The target is a muconolactone isomerase domain-containing protein from Bacteroidota.

Target sequence: MNRIILNITCELDKVPNIDVLLPKEFARGEELKQEGVLEHLFLKDNRMGAVLVFKDVDEARAQKIATSFPLFKYFEIDYIIADKLY

Starting nanobody (VHH), numbered sequentially along the chain: QVQLVESGGGLVQPGGSLRLSCAASGFTIRDYIMGWYRQAPGKQRELVARFLGTSPGKYADSVKGRFTISGDNAKNTVYLQMNSLKPEDTAVYYCNALSVRPVPNPEDQQYWGQGTQVTVSS

Modelled complex:
């Protein structure tokens, strides 16, 4: 089954009201985890974004789901289609 | 158990200086976005400055050039050096810690200190 990898760049310092938005961002991520869509969440070392792994969705659905993140308008996302081998 | 303890507030004349401290326990400040916020009577709480774990971040336009945020990881403490104070800087100053990581309980995503009063006499 394919995985959709979202390589997200986001400069948190440039987000107005990050203290309001970041808790909501993680709450949305938790909803997606409970739905079985968000398989993995990685935070980048430079604190400039994250890598998300979505399962059981195609790229079009992944793009639509990404718009539901409170921080979406501050994201630059590279979508990678990959097969999970193990 | 997380705790933020602010200190260093007080009464100062216009043009004076104060240094606020926020001592943190229960977490490492390097792993958080630390911030100073202030709230004047009848106004909404507003961001003053952010410390991004190892370096300063955003400052409010009204304090740029006068206030400096810094951190001391060894003491797990964030400071706000406030110079050239004006009457409009009068407020309760709050320390905030915002986790950059998901947390199981939303109440643990950020913490606030009790606040310290800064009064600049006109």

All structures and binding outcomes here are computed predictions, not laboratory measurements.

## Positions 54 and 109

The binder's Thr54, in CDR2, has no steady target contact, while Gln109, in CDR3, rests against the target's Pro23 and Phe26. Does T54G+Q109L improve or worsen predicted binding?

It improves it greatly, and this variant replaces the starting design as the reference. Leu109 keeps both partners, Gly54 makes no lasting contact, and the binder's Gln110 loses a hydrogen bond to the target's Asp19 backbone. Leucine plausibly suits this nonpolar patch better than glutamine, though neither edit is tested alone.

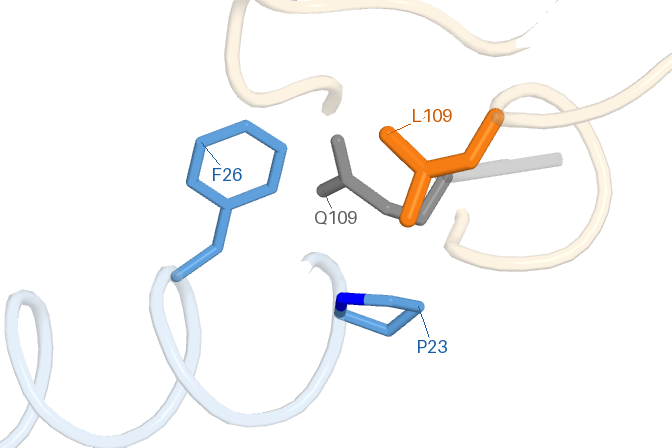
Q109L beside the target's Pro23 and Phe26, with the old side chain gray, the new one orange and target residues blue. Dashes in these pictures mark polar contacts in a single prediction; only those that persist from model to model count as bonds in the text.

## Position 56

Pro56 in CDR2 only grazes the target's Lys14. Does the P56S variant gain or lose predicted affinity?

It gains affinity and becomes the reference. Ser56 also just brushes Lys14, but the neighboring Gly57 backbone now hydrogen-bonds to it, while the binder's Arg50 leaves the target's Ile18. Removing proline's rigid ring may let the loop settle more comfortably.

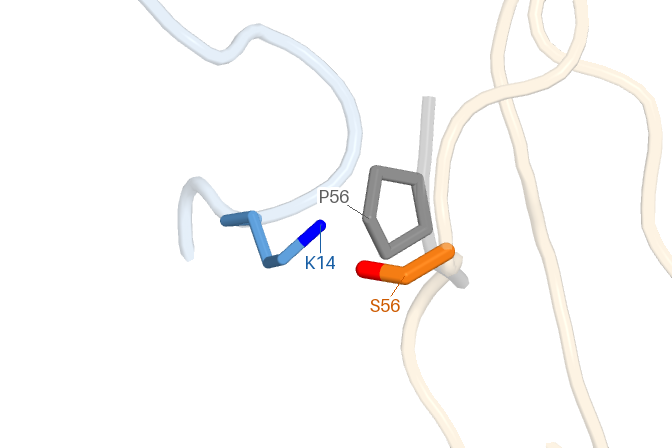
P56S near the target's Lys14.

## Positions 99 and 106

In CDR3, Ser99 lightly touches the target's Leu22 and Phe26, and Pro106 has no consistent partner. Would S99T+P106L be a gain or a loss for modelled binding?

Neither one, so the reference stays. Thr99 keeps the same faint contacts, and Leu106 only skims the target's Pro23. Both seem too peripheral for their added bulk to matter.

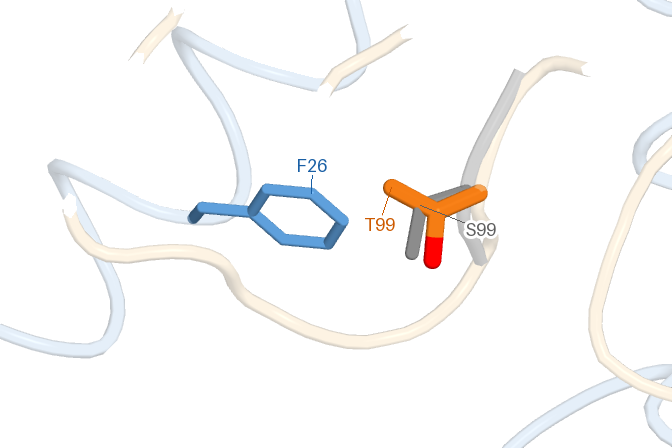
S99T near the target's Phe26.

## Positions 58 and 101

Lys58 in CDR2 lies against the target's Lys14. Arg101 in CDR3 contacts the target's Leu43, close to the similarly charged Arg47. Does K58W+R101F help or hurt predicted binding?

It hurts, and both edits are dropped. Phe101 keeps Leu43, but Trp58 leaves Lys14 and hardly reaches the target's Asp13. The binder's Arg50 also loses its hydrogen bond to the Asp13 backbone. These CDR2 losses may outweigh any relief from charge repulsion.

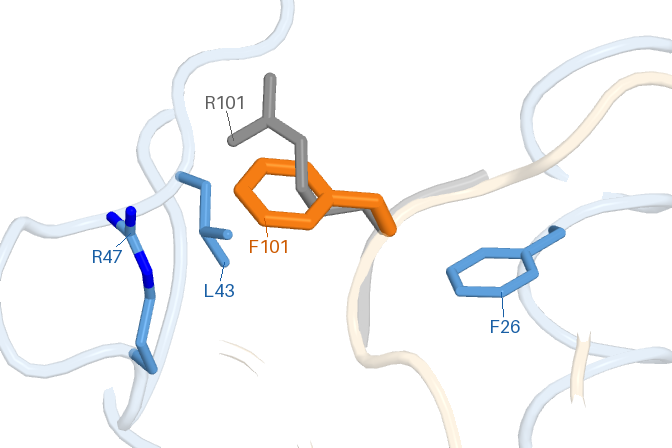
R101F with the target's Phe26, Leu43 and Arg47.

## Position 55

Ser55 in CDR2 hydrogen-bonds to the target's Asp13. Is the S55F variant expected to gain or lose affinity?

It is expected to lose affinity and is set aside. Phe55 finds no stable contact. A small hydroxyl suits a carboxylate, and the phenyl ring apparently offers nothing to replace that bond.

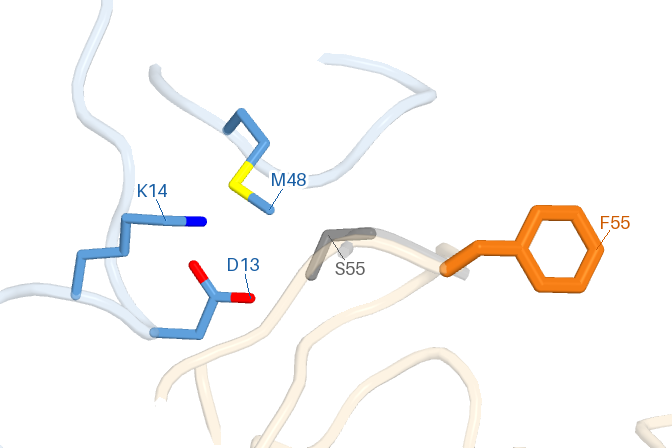
S55F with the target's Asp13, Lys14 and Met48.

## Positions 33 and 55

Ile33 in CDR1 nestles against the target's Leu12, Asp13 and Ile18, and Ser55 bonds to that same Asp13. Would I33D+S55K be a predicted gain or loss?

A large loss, so the reference stands. Asp33 forms a salt bridge with the target's Arg47, Lys55 has no steady partner, and the binder shifts. Some contacts appear elsewhere, but its Arg30 lets go of the target's Asp45. Putting a charge in a largely nonpolar site is probably costly, on top of losing serine's bond.

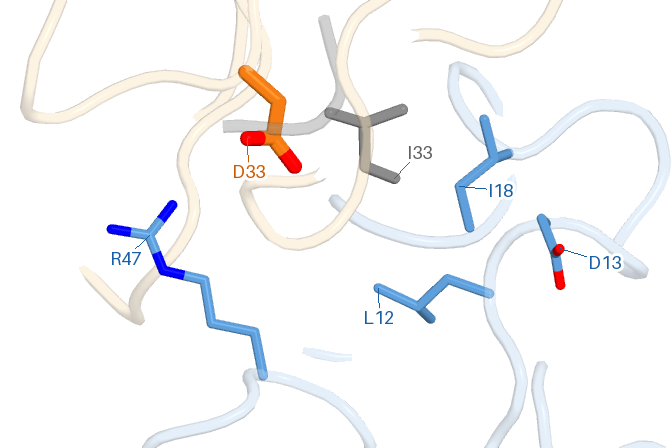
I33D among the target's Leu12, Asp13, Ile18 and Arg47.

## Position 101

The binder's Arg101 touches the target's Leu43 and sits near the positive Arg47. Does reversing its charge with R101D improve or worsen computed binding?

It worsens it sharply and is not kept. Asp101 does form a salt bridge with Arg47, but gives up Leu43. In CDR1, Asp31 loses its own bridge to Arg47, and Arg30 its hydrogen bond to the target's Asp45 backbone. The new aspartate seems to compete for an arginine that already has a partner.

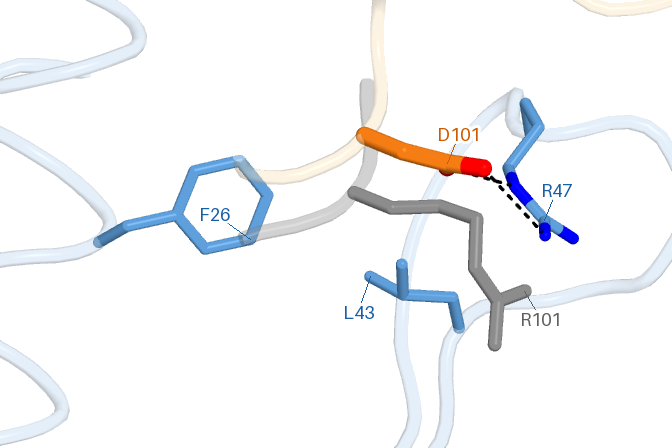
R101D with the target's Phe26, Leu43 and Arg47.

## Positions 98 and 101

Leu98 in CDR3 fits against the target's Ile18, Asp19 and Leu22, while Arg101 lies by its Leu43 and Arg47. Does the L98P+R101N variant gain or lose predicted affinity?

It loses a great deal and is discarded. The binder cannot be placed reliably, so its contacts are unknown. Proline could both remove nonpolar packing and distort the backbone, though Asn101 may contribute.

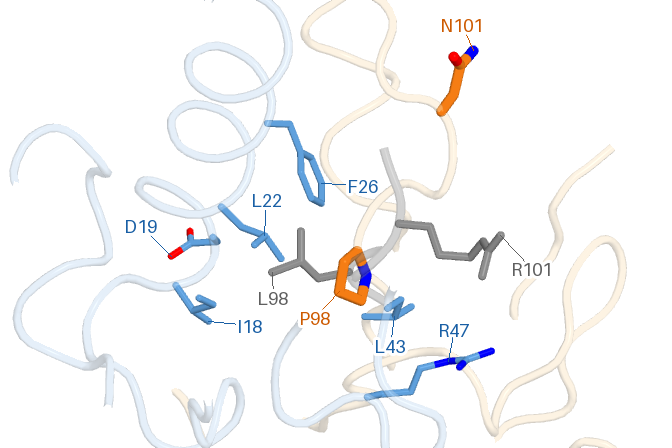
L98P+R101N laid onto the reference pose, with the target's Ile18, Asp19, Leu22, Phe26, Leu43 and Arg47.

## Positions 30 and 55

Arg30 in CDR1, near the target's Arg47, holds the target's Asp45 through a salt bridge and a backbone hydrogen bond. Ser55 bonds to the target's Asp13. Would R30Q+S55R be a gain or a loss for modelled binding?

A large loss, leaving the reference unchanged. Gln30 merely grazes Arg47. Arg55 bridges to the target's Glu11 and contacts its Met48, and the binder's Arg50 adds packing. These gains apparently cannot replace the bonds to Asp45 and Asp13.

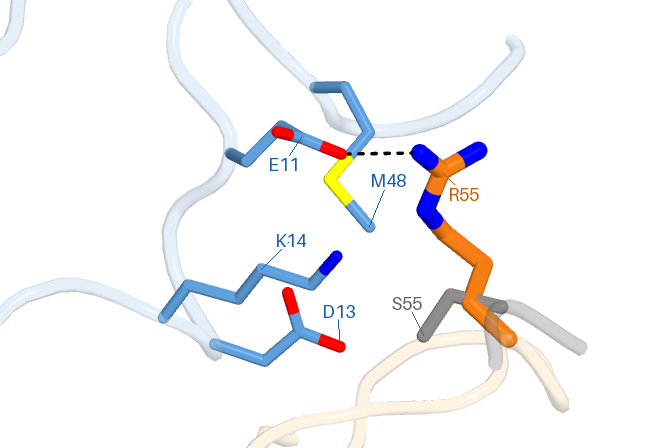
S55R with the target's Glu11, Asp13, Lys14 and Met48.

## Positions 52 and 102

Leu52 in CDR2 sits among the target's Leu12, Asp13, Arg47 and Met48, its backbone bonded to Asp13. Pro102 in CDR3 rests on the target's Phe26. Does L52F+P102L improve or worsen predicted binding?

It worsens it, and neither edit is retained. Phe52 trades Met48 for the target's Leu43, and Leu102 stays on Phe26. New hydrogen bonds form nearby, but the binder's Gly57 and Val100 lose the target's Lys14 and Arg47, respectively. The larger ring may unsettle its neighbors, though the mixed contacts give no clear explanation.

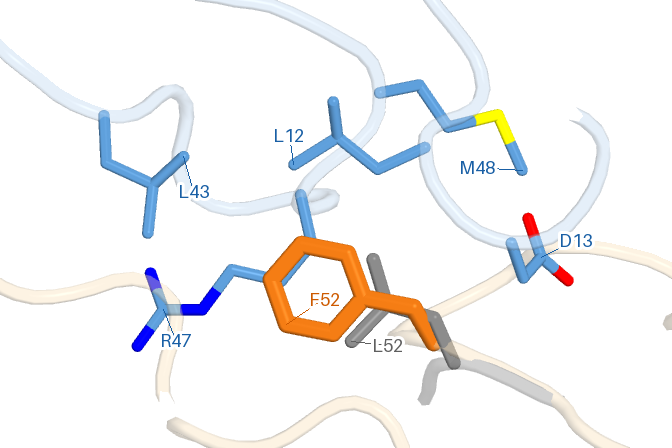
L52F among the target's Leu12, Asp13, Leu43, Arg47 and Met48.

## Positions 31 and 98

Asp31 in CDR1 forms a salt bridge with the target's Arg47, and Leu98 covers the target's Ile18, Asp19 and Leu22. Is the D31E+L98A variant expected to gain or lose affinity?

A heavy loss is expected, and the reference stays. No dependable binding arrangement emerges. Glutamate preserves the charge whereas alanine removes most of leucine's bulk, making position 98 the likelier cause, although the edits are not separated.

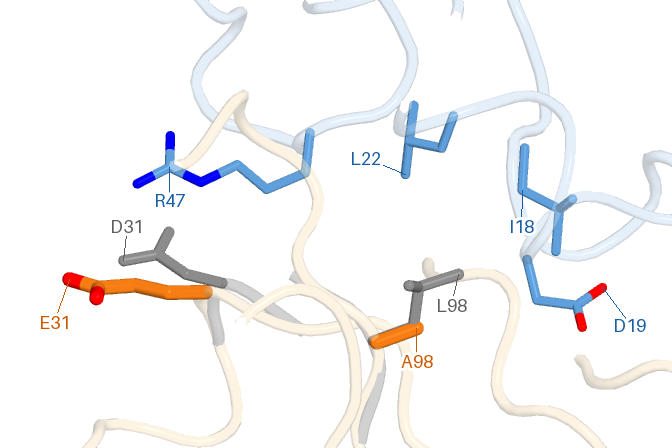
D31E+L98A laid onto the reference pose, with the target's Ile18, Asp19, Leu22 and Arg47.

## Positions 30 and 98

The binder's Arg30 pairs with the target's Asp45, and its Leu98 meets the target's Ile18, Asp19 and Leu22. Would R30E+L98F be a predicted gain or loss?

A loss, so it is dropped. Glu30 abandons Asp45, whose charge it now shares, and scarcely touches the target's Arg47. Phe98 exchanges Ile18 for the target's Pro23, and the binder's Gly57 loses its bond to the target's Lys14. Either the broken salt bridge or the ring's different fit could be responsible.

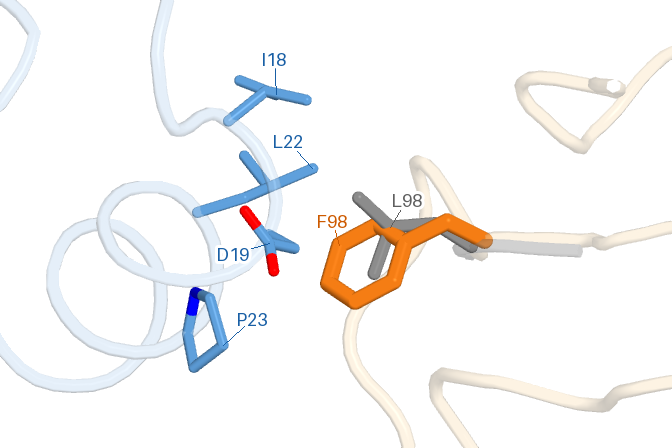
L98F with the target's Ile18, Asp19, Leu22 and Pro23.

## Positions 98 and 101 again

Leu98 spans the target's Ile18, Asp19 and Leu22, and Arg101 adjoins the target's Leu43 and Arg47. Does L98I+R101Y help or hurt computed binding?

It hurts and is not carried forward. Tyr101 keeps Leu43, but Ile98 retains only Asp19. Isoleucine is as large as leucine yet branches nearer the backbone, which suggests that shape matters here, though tyrosine may share the cost.

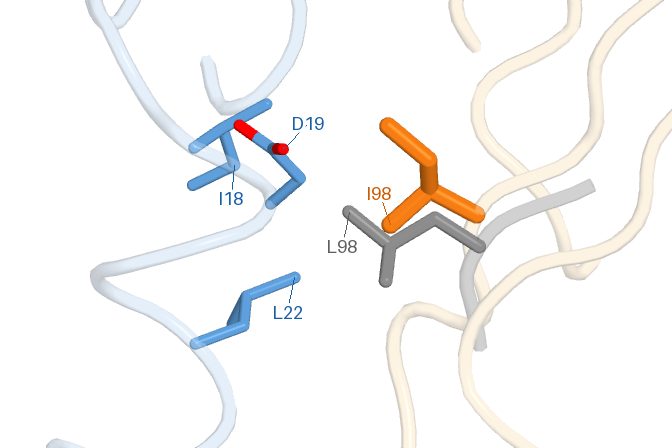
L98I with the target's Ile18, Asp19 and Leu22.

## Positions 53 and 54

Neither Gly53 nor Gly54 in CDR2 has a lasting contact with the target. Does the G53L+G54S variant gain or lose predicted affinity?

It gains affinity and becomes the reference. Ser54 rests against the target's Asn46 and hydrogen-bonds to its backbone, while Leu53 finds no steady partner. The binder's Leu52 loses the target's Leu12 and Met48, and its Gly57 no longer bonds to the target's Lys14. The new hydrogen bond may explain the gain, as may the stiffening that comes from replacing glycines.

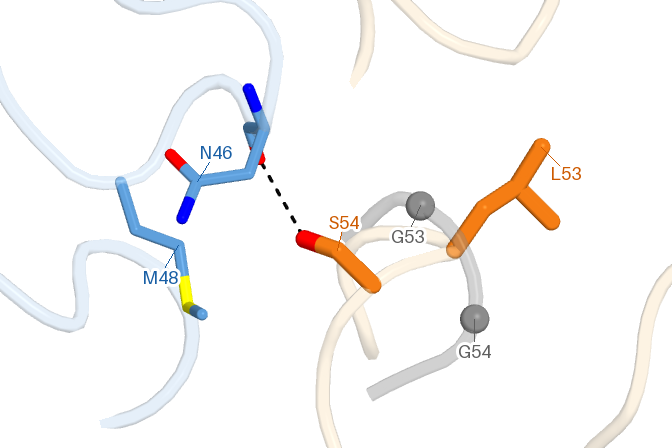
G53L+G54S near the target's Asn46 and Met48.

## Positions 56 and 102

In the new reference, Ser56 hydrogen-bonds to the target's Lys14, and Pro102 lies on the target's Phe26. Would S56D+P102Y be a gain or a loss for modelled binding?

Neither one, and the reference is unchanged. Asp56 makes a salt bridge with Lys14, Tyr102 contacts Phe26 and the target's Glu30, and the binder's Arg101 regains the target's Leu43. The edits may simply exchange good contacts for comparable ones, or their effects may cancel.

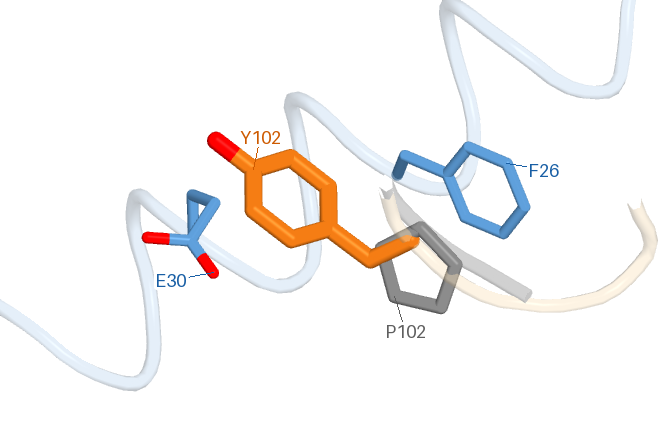
P102Y beside the target's Phe26 and Glu30.

## Positions 52 and 101

Leu52 now contacts the target's Asp13 and Arg47, with its backbone bonded to Asp13, and Arg101 sits near Arg47. Does L52I+R101L improve or worsen predicted binding?

It worsens it and is set aside. Ile52 adds the target's Leu12 and Met48, and Leu101 reaches its Leu43, while the binder's Ser54 stops packing against the target's Asn46. With mostly added contacts, the cause of the decline is unclear.

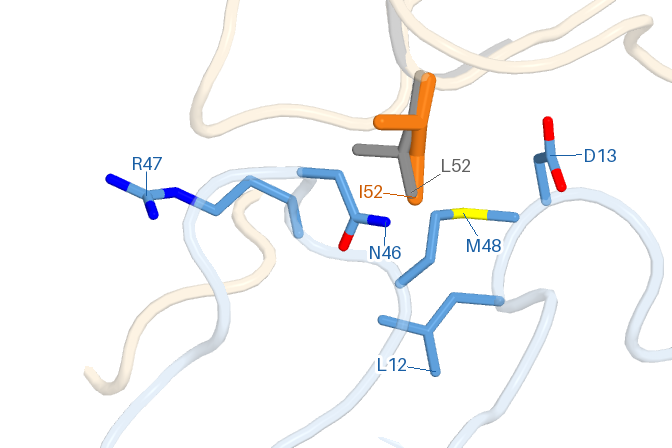
L52I among the target's Leu12, Asp13, Asn46, Arg47 and Met48.

## Positions 56 and 57

In CDR2, Ser56 bonds to the target's Lys14, and Gly57 brushes the target's Asp13 and Lys14. Is the S56R+G57N variant expected to gain or lose affinity?

It is expected to lose substantially, so the reference stays. Arg56 forms salt bridges with the target's Glu11 and Asp13 but brings positive charge close to Lys14, and Asn57 has no steady contact. The binder's Ile33 loses the target's Leu12 and Asp13, and Arg50 its bond to the Asp13 backbone. Repulsion or a reshaped loop may be displacing these neighbors.

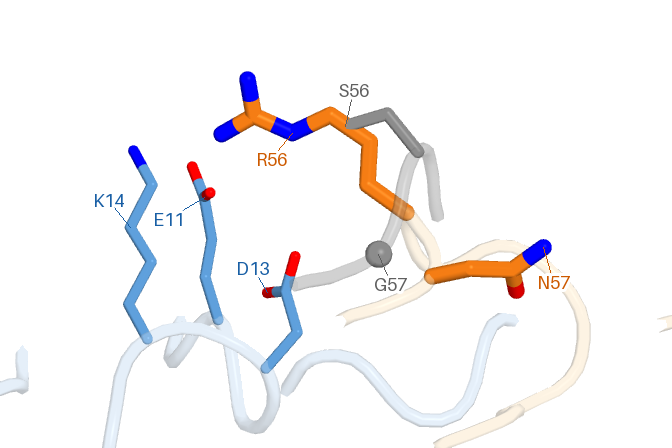
S56R+G57N with the target's Glu11, Asp13 and Lys14.

## Position 50

Arg50 in CDR2 hydrogen-bonds to the backbone of the target's Asp13 and Val15. Would R50S be a predicted gain or loss?

A large loss, and it is not kept. Ser50 only just reaches Asp13, and the binder's Ser54 loses its packing against the target's Asn46. Arginine's length and multiple hydrogen-bond donors probably let it secure a stretch of backbone that serine cannot span.

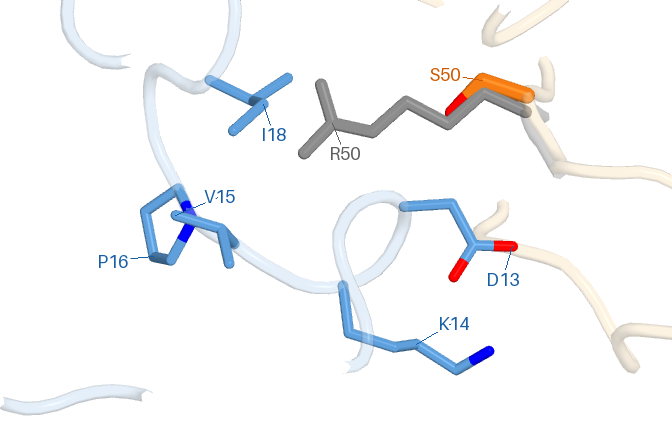
R50S with the target's Asp13, Lys14, Val15, Pro16 and Ile18.

## Positions 57 and 101

The binder's Gly57 lightly touches the target's Asp13 and Lys14, and its Arg101 lies near the target's Arg47. Does G57N+R101K improve or worsen computed binding?

It worsens it greatly and is dropped. Asn57 keeps the faint contacts, and Lys101 stays near Arg47 while touching the target's Leu43. Despite added packing elsewhere, the binder's Arg50 loses its bond to the Asp13 backbone, and Ser54 leaves the target's Asn46. Both Asn57 variants lose that Arg50 bond, suggesting the loop needs glycine here, though G57N is never tested alone.

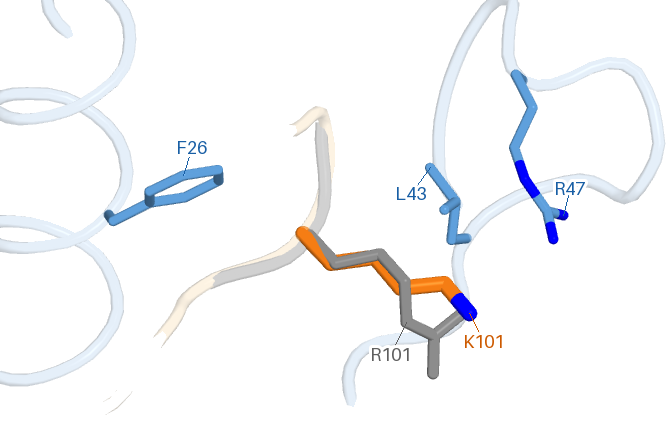
R101K with the target's Phe26, Leu43 and Arg47.

## What the predictions favor

The best design carries G53L+T54S+P56S+Q109L relative to the start. It has a confidently modelled interface and is predicted to bind far better.

Final sequence: QVQLVESGGGLVQPGGSLRLSCAASGFTIRDYIMGWYRQAPGKQRELVARFLLSSSGKYADSVKGRFTISGDNAKNTVYLQMNSLKPEDTAVYYCNALSVRPVPNPEDLQYWGQGTQVTVSS

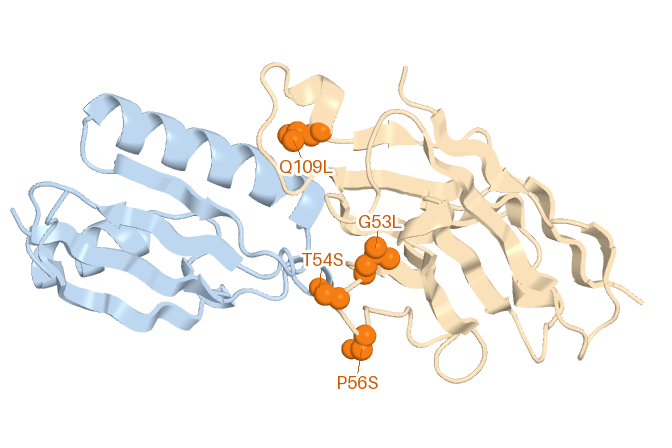
The whole final complex, with the target pale blue, the binder pale orange and side chains that differ from the start as orange spheres.

The predictions favor nonpolar side chains against the target's helical surfaces: the binder's Ile33 on Leu12 and Ile18, Leu98 on Ile18 and Leu22, and Leu109 on Pro23 and Phe26. Shape seems to matter, since every variant replacing Leu98 or Leu52 does worse, although each includes another edit.

In CDR2, they favor Arg50 reaching the backbone of the target's Asp13 and Val15, and small hydroxyl groups at 54, 55 and 56 bonding to its Asn46, Asp13 and Lys14. In CDR1, they favor the complementary charges of Arg30 and Asp31, paired with the target's Asp45 and Arg47. The binder's positions 99 and 106 look tolerant, as does the combination of Asp56 and Tyr102.

They argue against shortening the binder's Arg50, putting bulky residues at 55, placing charge at 33 or giving up Gly57. They also favor keeping Arg101 despite the target's nearby Arg47, since no variant replacing it helps. Above all, they discourage new salt bridges that come at the expense of existing hydrogen bonds and packing.